Designing a nanobody against a Rhodococcus DUF3263 protein

The target is a DUF3263 domain-containing protein from Rhodococcus, possibly just one domain of it.

Target sequence: MSDCQDLPREARELITLARQWIPYGRVPAELVFQTFGITEHQFVDRLWAVVQGTPCDPHLVRALSSTYPRRRPHWAAPTTRGSSPV

Starting nanobody sequence: EVQLVESGGRLVRTGGSLRLSCAASGSIYSIENMGWFRQAPGKEREVVALIVISDGRTWHADFVKGRFTISRDNAKNTVYLQMNSLKPEDTAVYYCAAAGEWDFRAYWGQGTQVTVSS

Predicted starting complex, target first:
């Protein structure tokens, strides 16, 4: 099975680490730092950048979504339904 | 289905050493990684160490670095936790865990008690 198509080495290693940890939960912040030299927040941002930019196994995407719920930036374009004037 | 059986937990003195073992059986050819977790009374379970079966890459939590070492038997799906320089705060039930590449589910052993006395 393939996690995501045609990833560069660093992105592949990032996805692989996240997948390996899913059965146990989120990758510990100290392991993230030891492996990539980044914060957990940066790790999650990079995970979703990879998933959004590359075709990935839908089962993996679903499991990642449960483990690392995506944040929608408040500055992102608003939805067109029911969001204004609220 | 994977079964995990831990052994080796016992009472030891501060500064002592202990080796834990975990044997995996059942549908073991699909196991991608194995590891050790621990849980002290009233505390959350925490990861101690993990090993990737295919390449032997290991990881150890900072609170055990330099004192504990995870390893595996090359011929078997058996992993070990060598515990040196034990401290009273290492007192916990130690659990073996295993996970397959794509089932997104962890398998857990029954736990083995480690007690470190002063």
């Amino acid at each position: 099975m393939s996690d995501c198509q045609d990833l560069p080495r660093e992105a592949r290693e990032l996805i692989t680490l996240a997948r390996q940890w899913i059965p146990y939960g989120r990758v510990p912040a100290e392991l993230v730092f030891q492996t990539f030299g980044i914060t957990e927040h940066q790790f999650v941002d990079r995970l979703w950048a990879v998933v959004q930019g590359t075709p990935c196994d839908p089962h993996l995407v679903r499991a990642l979504s449960s483990t690392y719920p995506r944040r929608r930036p408040h500055w992102a374009a608003p939805t067109t339904r029911g969001s204004s004037p609220v | 289905e994977v079964q995990l059986v831990e052994s080796g937990g016992r009472l030891v003195r501060t500064g002592g050493s202990l080796r834990l073992s975990c044997a995996a059986s059942g549908s073991i050819y699909s196991i991608e990684n194995m590891g050790w977790f621990r849980q002290a009374p009233g505390k959350e379970r925490e990861v101690v160490a993990l090993i990737v079966i295919s390449d032997g890459r290991t990881w150890h939590a900072d609170f055990v670095k330099g004192r504990f070492t995870i390893s595996r038997d090359n011929a078997k799906n058996t992993v070990y936790l060598q515990m040196n320089s034990l401290k009273p705060e290492d007192t916990a039930v130690y659990y073996c865990a295993a996970a397959g590449e794509w089932d997104f589910r962890a398998y857990w052993g029954q736990g083995t008690q480690v007690t470190v006395s002063s």

The site is mostly helical and includes target residues Arg19 through Tyr24, Glu30, Leu31, Gln34, His59, Leu60 and Ala63, with Met1, Asp3 and Pro28 in loops. Nothing here is measured: all structures and effects on binding are computed. Numbering is sequential along each chain, with no antibody scheme. Each mutant makes replacements in the running best, initially the starting nanobody.

What does Trp59Glu + Ala98Ser do to the starting design?

Prediction: It is expected to reduce affinity and is dropped. Binder Trp59, in CDR2, rests against target Glu30 and Leu31 and hydrogen-bonds to Gln34. The mutant docks differently, with Glu59 bonding to target Thr39, Glu40 and His41, while CDR3 position 98 grazes target Phe33 instead of Tyr24. Losing the broad ring may unseat the original pose, though neither replacement is tested alone.

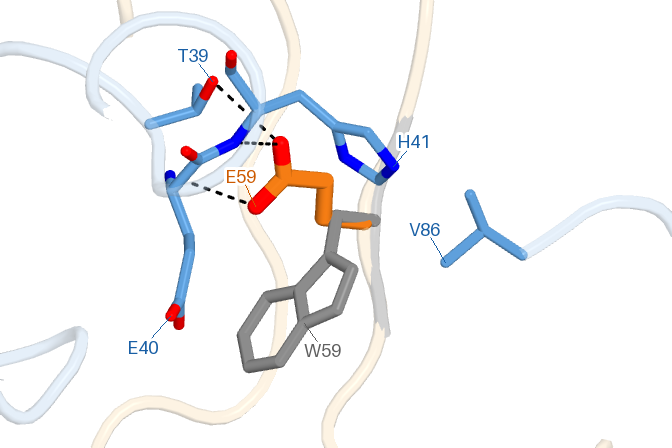
Trp59Glu is shown near target Thr39, Glu40 and His41, with the old binder overlaid on the new pose, the old side chain gray, the new one orange and target residues blue. Dashes in these pictures mark polar contacts in a single prediction; some don't hold up in repeat predictions, and the text doesn't count them.

How does Glu101Tyr + Ala106Val, in CDR3, fare?

Prediction: The pair is expected to reduce affinity greatly and is discarded. Binder Glu101 only brushes target Arg19, whereas Ala106 nestles against target Pro23 and Tyr24. No reliable pose emerges for the mutant, so crowding by the branched valine is only a guess.

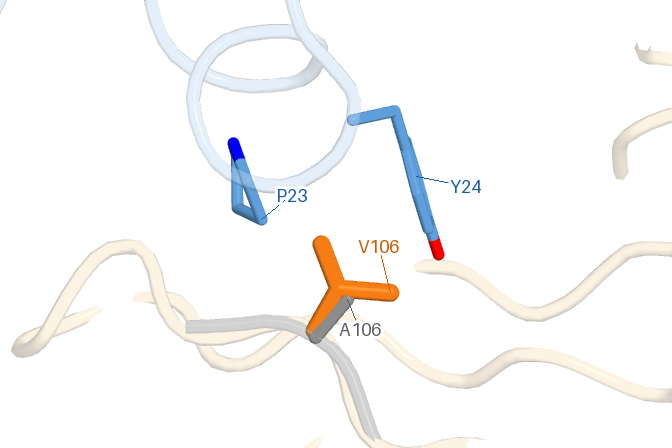
Ala106Val is overlaid on the earlier pose, beside target Pro23 and Tyr24.

What follows from Ala99Gly + Glu101Arg, also in CDR3?

Prediction: This mutant is expected to enhance affinity and becomes the running best. Gly99 gives up alanine's packing against target Pro23 and Tyr24 but keeps the backbone hydrogen bond to Tyr24. Binder Val52 gains contact with target Gln20. Arg101 brings a positive charge near target Arg19, which is normally unfavorable, so the contacts do not readily explain the gain.

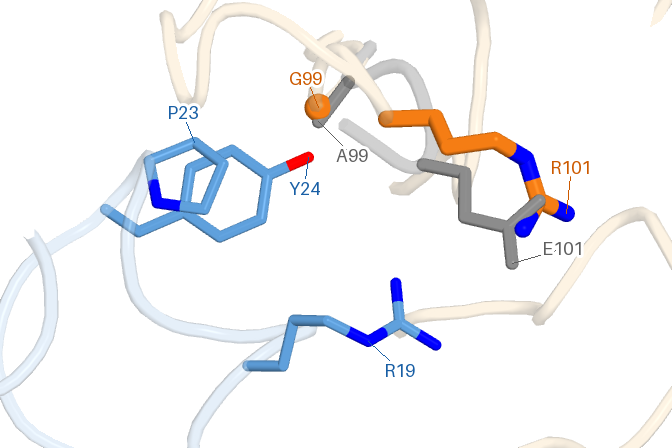
Ala99Gly + Glu101Arg is shown with target Arg19, Pro23 and Tyr24.

What does Val52Pro do in CDR2?

Prediction: It is expected to leave affinity about unchanged, and valine stays. Valine lies against target Gln20, which proline merely skims, suggesting that this contact contributes little here.

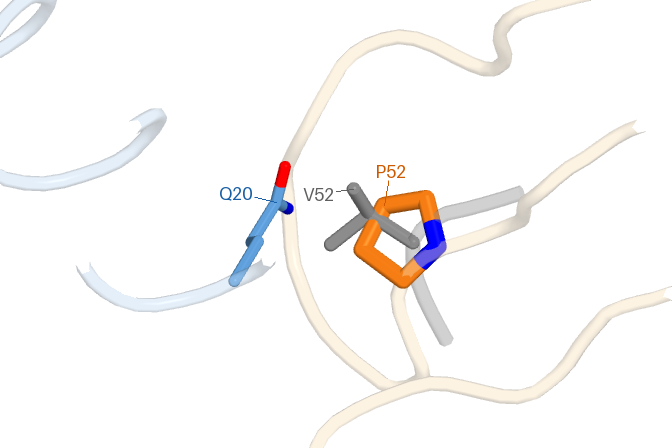
Val52Pro is shown beside target Gln20.

What is the effect of Phe104Leu, in CDR3?

Prediction: Leucine is expected to enhance affinity and is carried forward. It keeps phenylalanine's contacts with target Arg19, Ile22 and His59 while releasing Leu60 and Ala63. Binder Arg101 gains a salt bridge to target Asp3. At target Gln20, binder Glu32 trades packing for a hydrogen bond and binder Val52 loses its close contact. A smaller hydrophobic side chain may let the loop settle more comfortably.

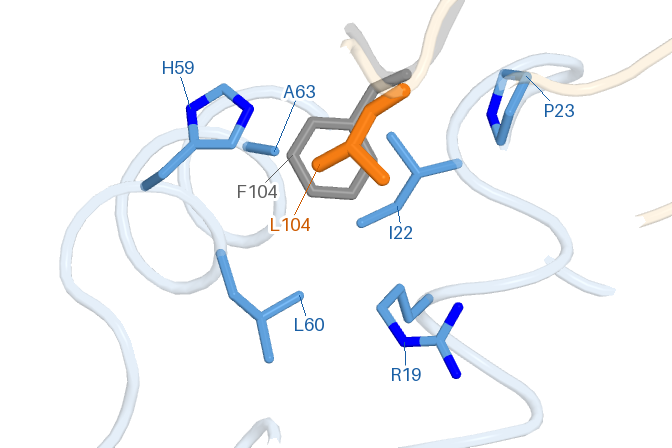
Phe104Leu is shown among target Arg19, Ile22, His59, Leu60 and Ala63.

How does Leu104Val + Ala106Trp compare with the running best?

Prediction: It is expected to reduce affinity sharply and is set aside. Before the replacements, binder Leu104 meets target Arg19, Ile22 and His59, and binder Ala106 meets target Pro23 and Tyr24. Afterward the nanobody cannot be placed with confidence. Valine may be too short, tryptophan too bulky, or both.

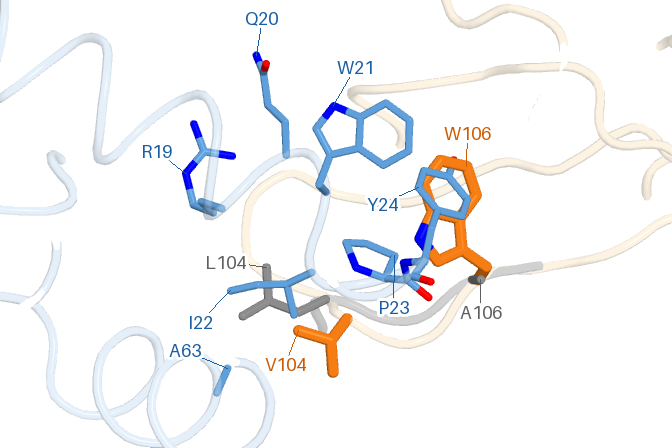
Leu104Val + Ala106Trp is overlaid on the earlier pose, near target Arg19 through Tyr24 and Ala63.

What happens with Leu50Met + Leu104Ile?

Prediction: Together they are expected to reduce affinity greatly, so both leucines stay. In CDR2, Met50 preserves the packing against target Trp21 and Tyr24. Ile104 loses leucine's close contacts and only grazes target Ile22, Pro23 and Ala63. Binder Trp102 loses its backbone hydrogen bond to target His59, and binder Trp108 leaves target Tyr24. Isoleucine's branching near the backbone may fit poorly, although methionine could share the blame.

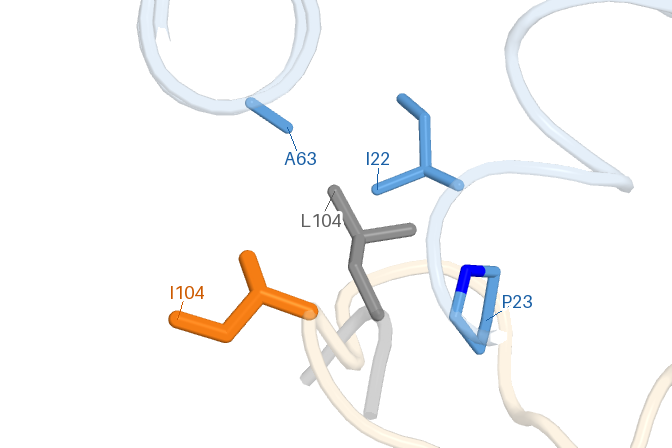
Leu104Ile is shown near target Ile22, Pro23 and Ala63, with the old binder overlaid on the new pose.

What comes of Asn33Ile + Arg105Ser?

Prediction: This pair is expected to reduce affinity steeply and is dropped. Binder Asn33, in CDR1, hydrogen-bonds to target Tyr24 and the backbone of Gln20, while Arg105, in CDR3, hardly reaches target Pro23. The mutant has no dependable pose. Isoleucine's side chain cannot form asparagine's bonds, a plausible cause that is not isolated here.

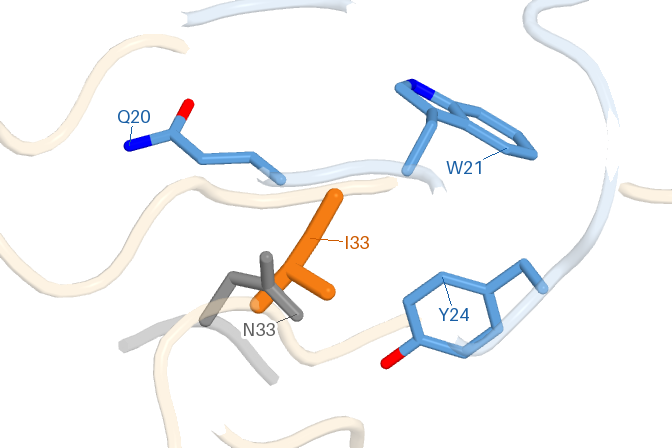
Asn33Ile is shown with target Gln20, Trp21 and Tyr24.

How does Arg101Phe + Leu104Tyr turn out?

Prediction: It is expected to reduce affinity, and the running best stands. Phe101 only brushes target Arg19, losing arginine's salt bridge to target Asp3 and hydrogen bond to the Met1 backbone. Tyr104 keeps target Arg19 and Ile22 but exchanges His59 for Leu60 and Ala63. Binder Trp59 also shifts from target Glu30 and Gln34 toward Leu17. The new packing apparently fails to repay the lost polar contacts.

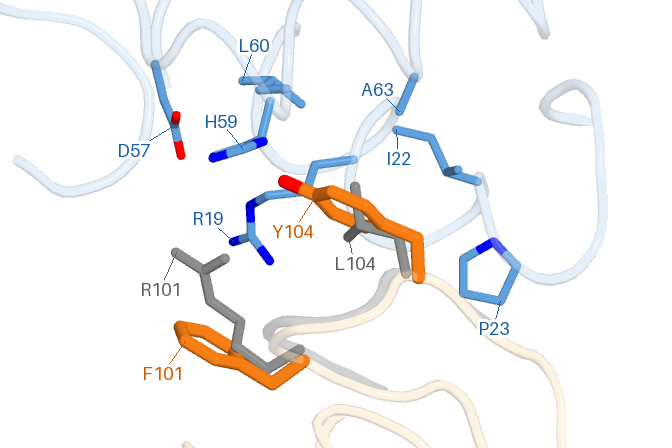
Arg101Phe + Leu104Tyr is shown with target Arg19, Ile22, His59, Leu60 and Ala63.

What does Leu104Asn do?

Prediction: Asparagine is expected to reduce affinity greatly and is not kept. It still contacts target Ile22 and hydrogen-bonds to His59, but neither it nor binder Arg101 now packs against target Arg19, and the salt bridge to target Asp3 disappears. Since asparagine is near leucine in size, hydrophobic character probably matters here.

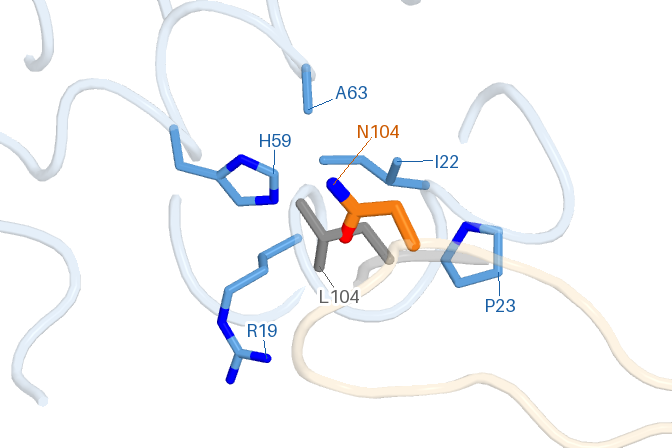
Leu104Asn is shown among target Arg19, Ile22, Pro23, His59 and Ala63.

And Leu104Glu?

Prediction: This replacement is expected to reduce affinity sharply, so leucine remains. Glutamate makes only glancing contact with target Ile22, Pro23, Ala63 and Ser66. Binder Trp102 gains packing but loses its backbone bond to target His59. The cost of stripping water from a charged group may keep glutamate out of leucine's place.

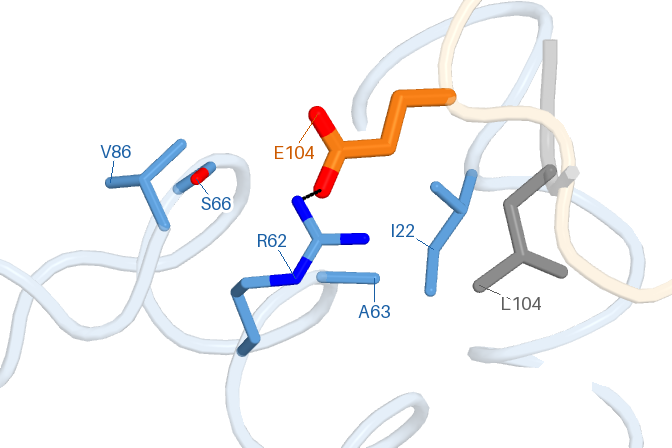
Leu104Glu is shown near target Ile22, Arg62, Ala63 and Ser66, with the old binder overlaid on the new pose.

What does Val52Pro do now that the binder carries Leu104?

Prediction: Here it is expected to reduce affinity and is rejected. Valine lightly touches target Gln20, while proline has no consistent target contact. Binder Glu32 loses its hydrogen bond to Gln20, and target His59 loses its bond to binder Trp102 and its packing with binder Leu104. The same replacement is neutral alongside Phe104, suggesting that the loops influence one another's fit.

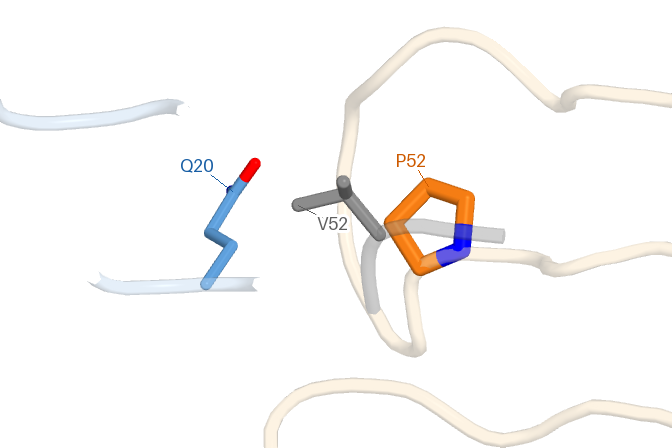
Val52Pro is shown with target Gln20.

What is the result of Leu104Lys?

Prediction: Lysine is expected to reduce affinity greatly and is discarded. No trustworthy pose is found. A positive charge probably suits neither target Arg19 nor hydrophobic Ile22, both of which leucine contacts.

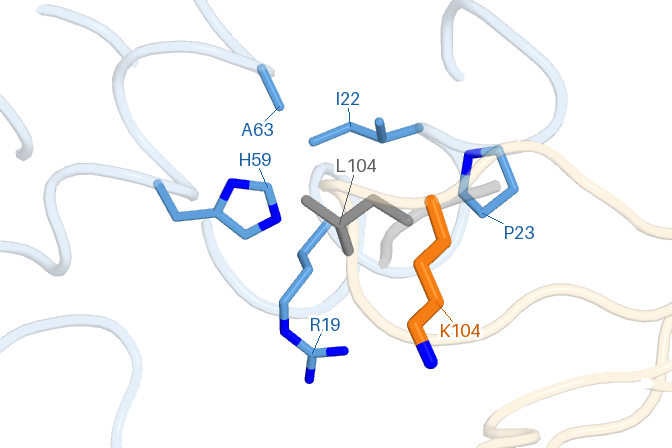
Leu104Lys is overlaid on the earlier pose, near target Arg19, Ile22 and His59.

How does Ala98Trp + Leu104Trp fare?

Prediction: The mutant is expected to reduce affinity steeply and is dropped. Binder Ala98 only skims target Tyr24, and Leu104 fits against target Arg19, Ile22 and His59. With both tryptophans the pose becomes uncertain. Their bulk may distort CDR3, though either could be responsible.

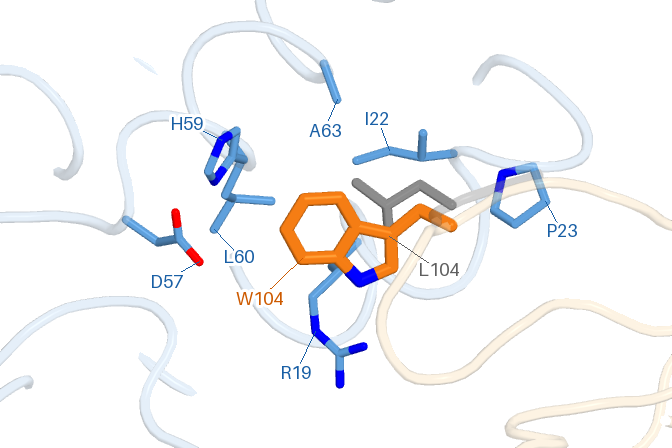
Leu104Trp is shown with target Arg19, Ile22, His59, Leu60 and Ala63.

What follows from Asp103Gln, in CDR3?

Prediction: It is expected to reduce affinity greatly, so aspartate stays. Asp103 just grazes target His59, and Gln103 just grazes target Ile22 and Pro23. Its binder neighbors change more: Trp102 loses the backbone bond to target His59, and Leu104 trades target Arg19 for Ala63. Aspartate may therefore help hold the loop's shape.

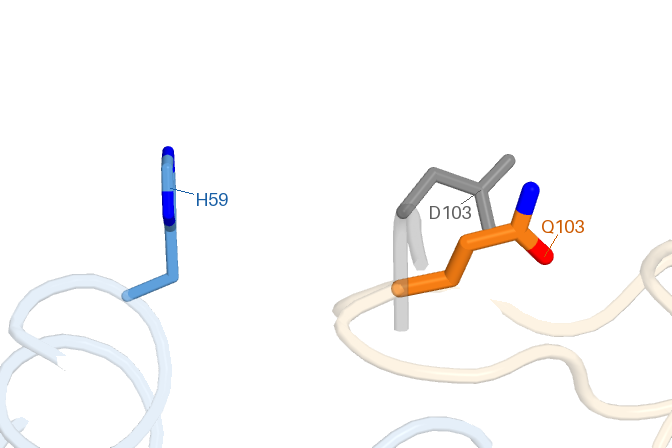
Asp103Gln is shown beside target His59.

What does Val52Ile do?

Prediction: Isoleucine is expected to enhance affinity and is kept. Like valine, it only brushes target Gln20. Binder Trp102 gains packing against target Met1, while binder Glu32 loses its hydrogen bond to Gln20. These small shifts do not clearly explain the improvement.

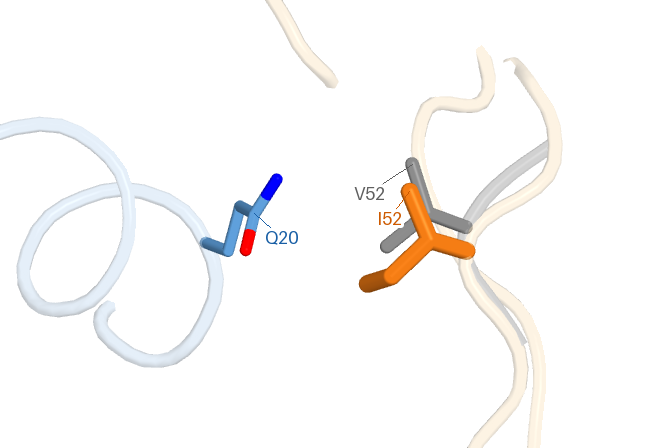
Val52Ile is shown beside target Gln20.

The best design overall carries Val52Ile + Ala99Gly + Glu101Arg + Phe104Leu. It is predicted to bind far better than the start, with a confidently modelled interface.

Final sequence: EVQLVESGGRLVRTGGSLRLSCAASGSIYSIENMGWFRQAPGKEREVVALIIISDGRTWHADFVKGRFTISRDNAKNTVYLQMNSLKPEDTAVYYCAAGGRWDLRAYWGQGTQVTVSS

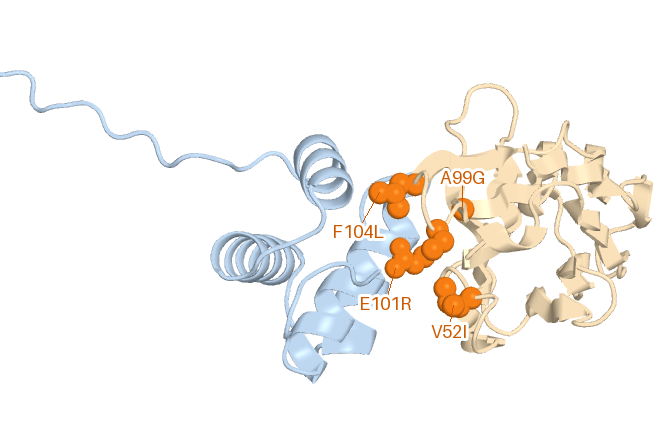
The final complex is shown with the target pale blue, the binder pale orange and the side chains that differ from the start as orange spheres.

The predictions favor a binder that surrounds target Tyr24, with hydrogen bonds from binder Asn33 and the Gly99 backbone and packing from binder Phe37, Leu50, Ala97, Ala106 and Trp108. They favor keeping aromatic Trp59 against target Trp21, Pro28, Glu30 and Leu31. Salt bridges join binder Glu32 to target Arg19 and binder Arg101 to target Asp3, while the binder's Trp102 backbone bonds to target His59.

At binder position 104, the preferred side chain is medium-sized, hydrophobic leucine. Phenylalanine does less well, and asparagine, glutamate and lysine do far worse. The predictions also favor binder Asp103 and Ile52 despite their scant target contact, and give no support to proline at 52. They caution against added bulk at 98 or 106, other hydrophobic shapes at 104, and removing Asn33 or Trp59, although that evidence comes only from paired replacements.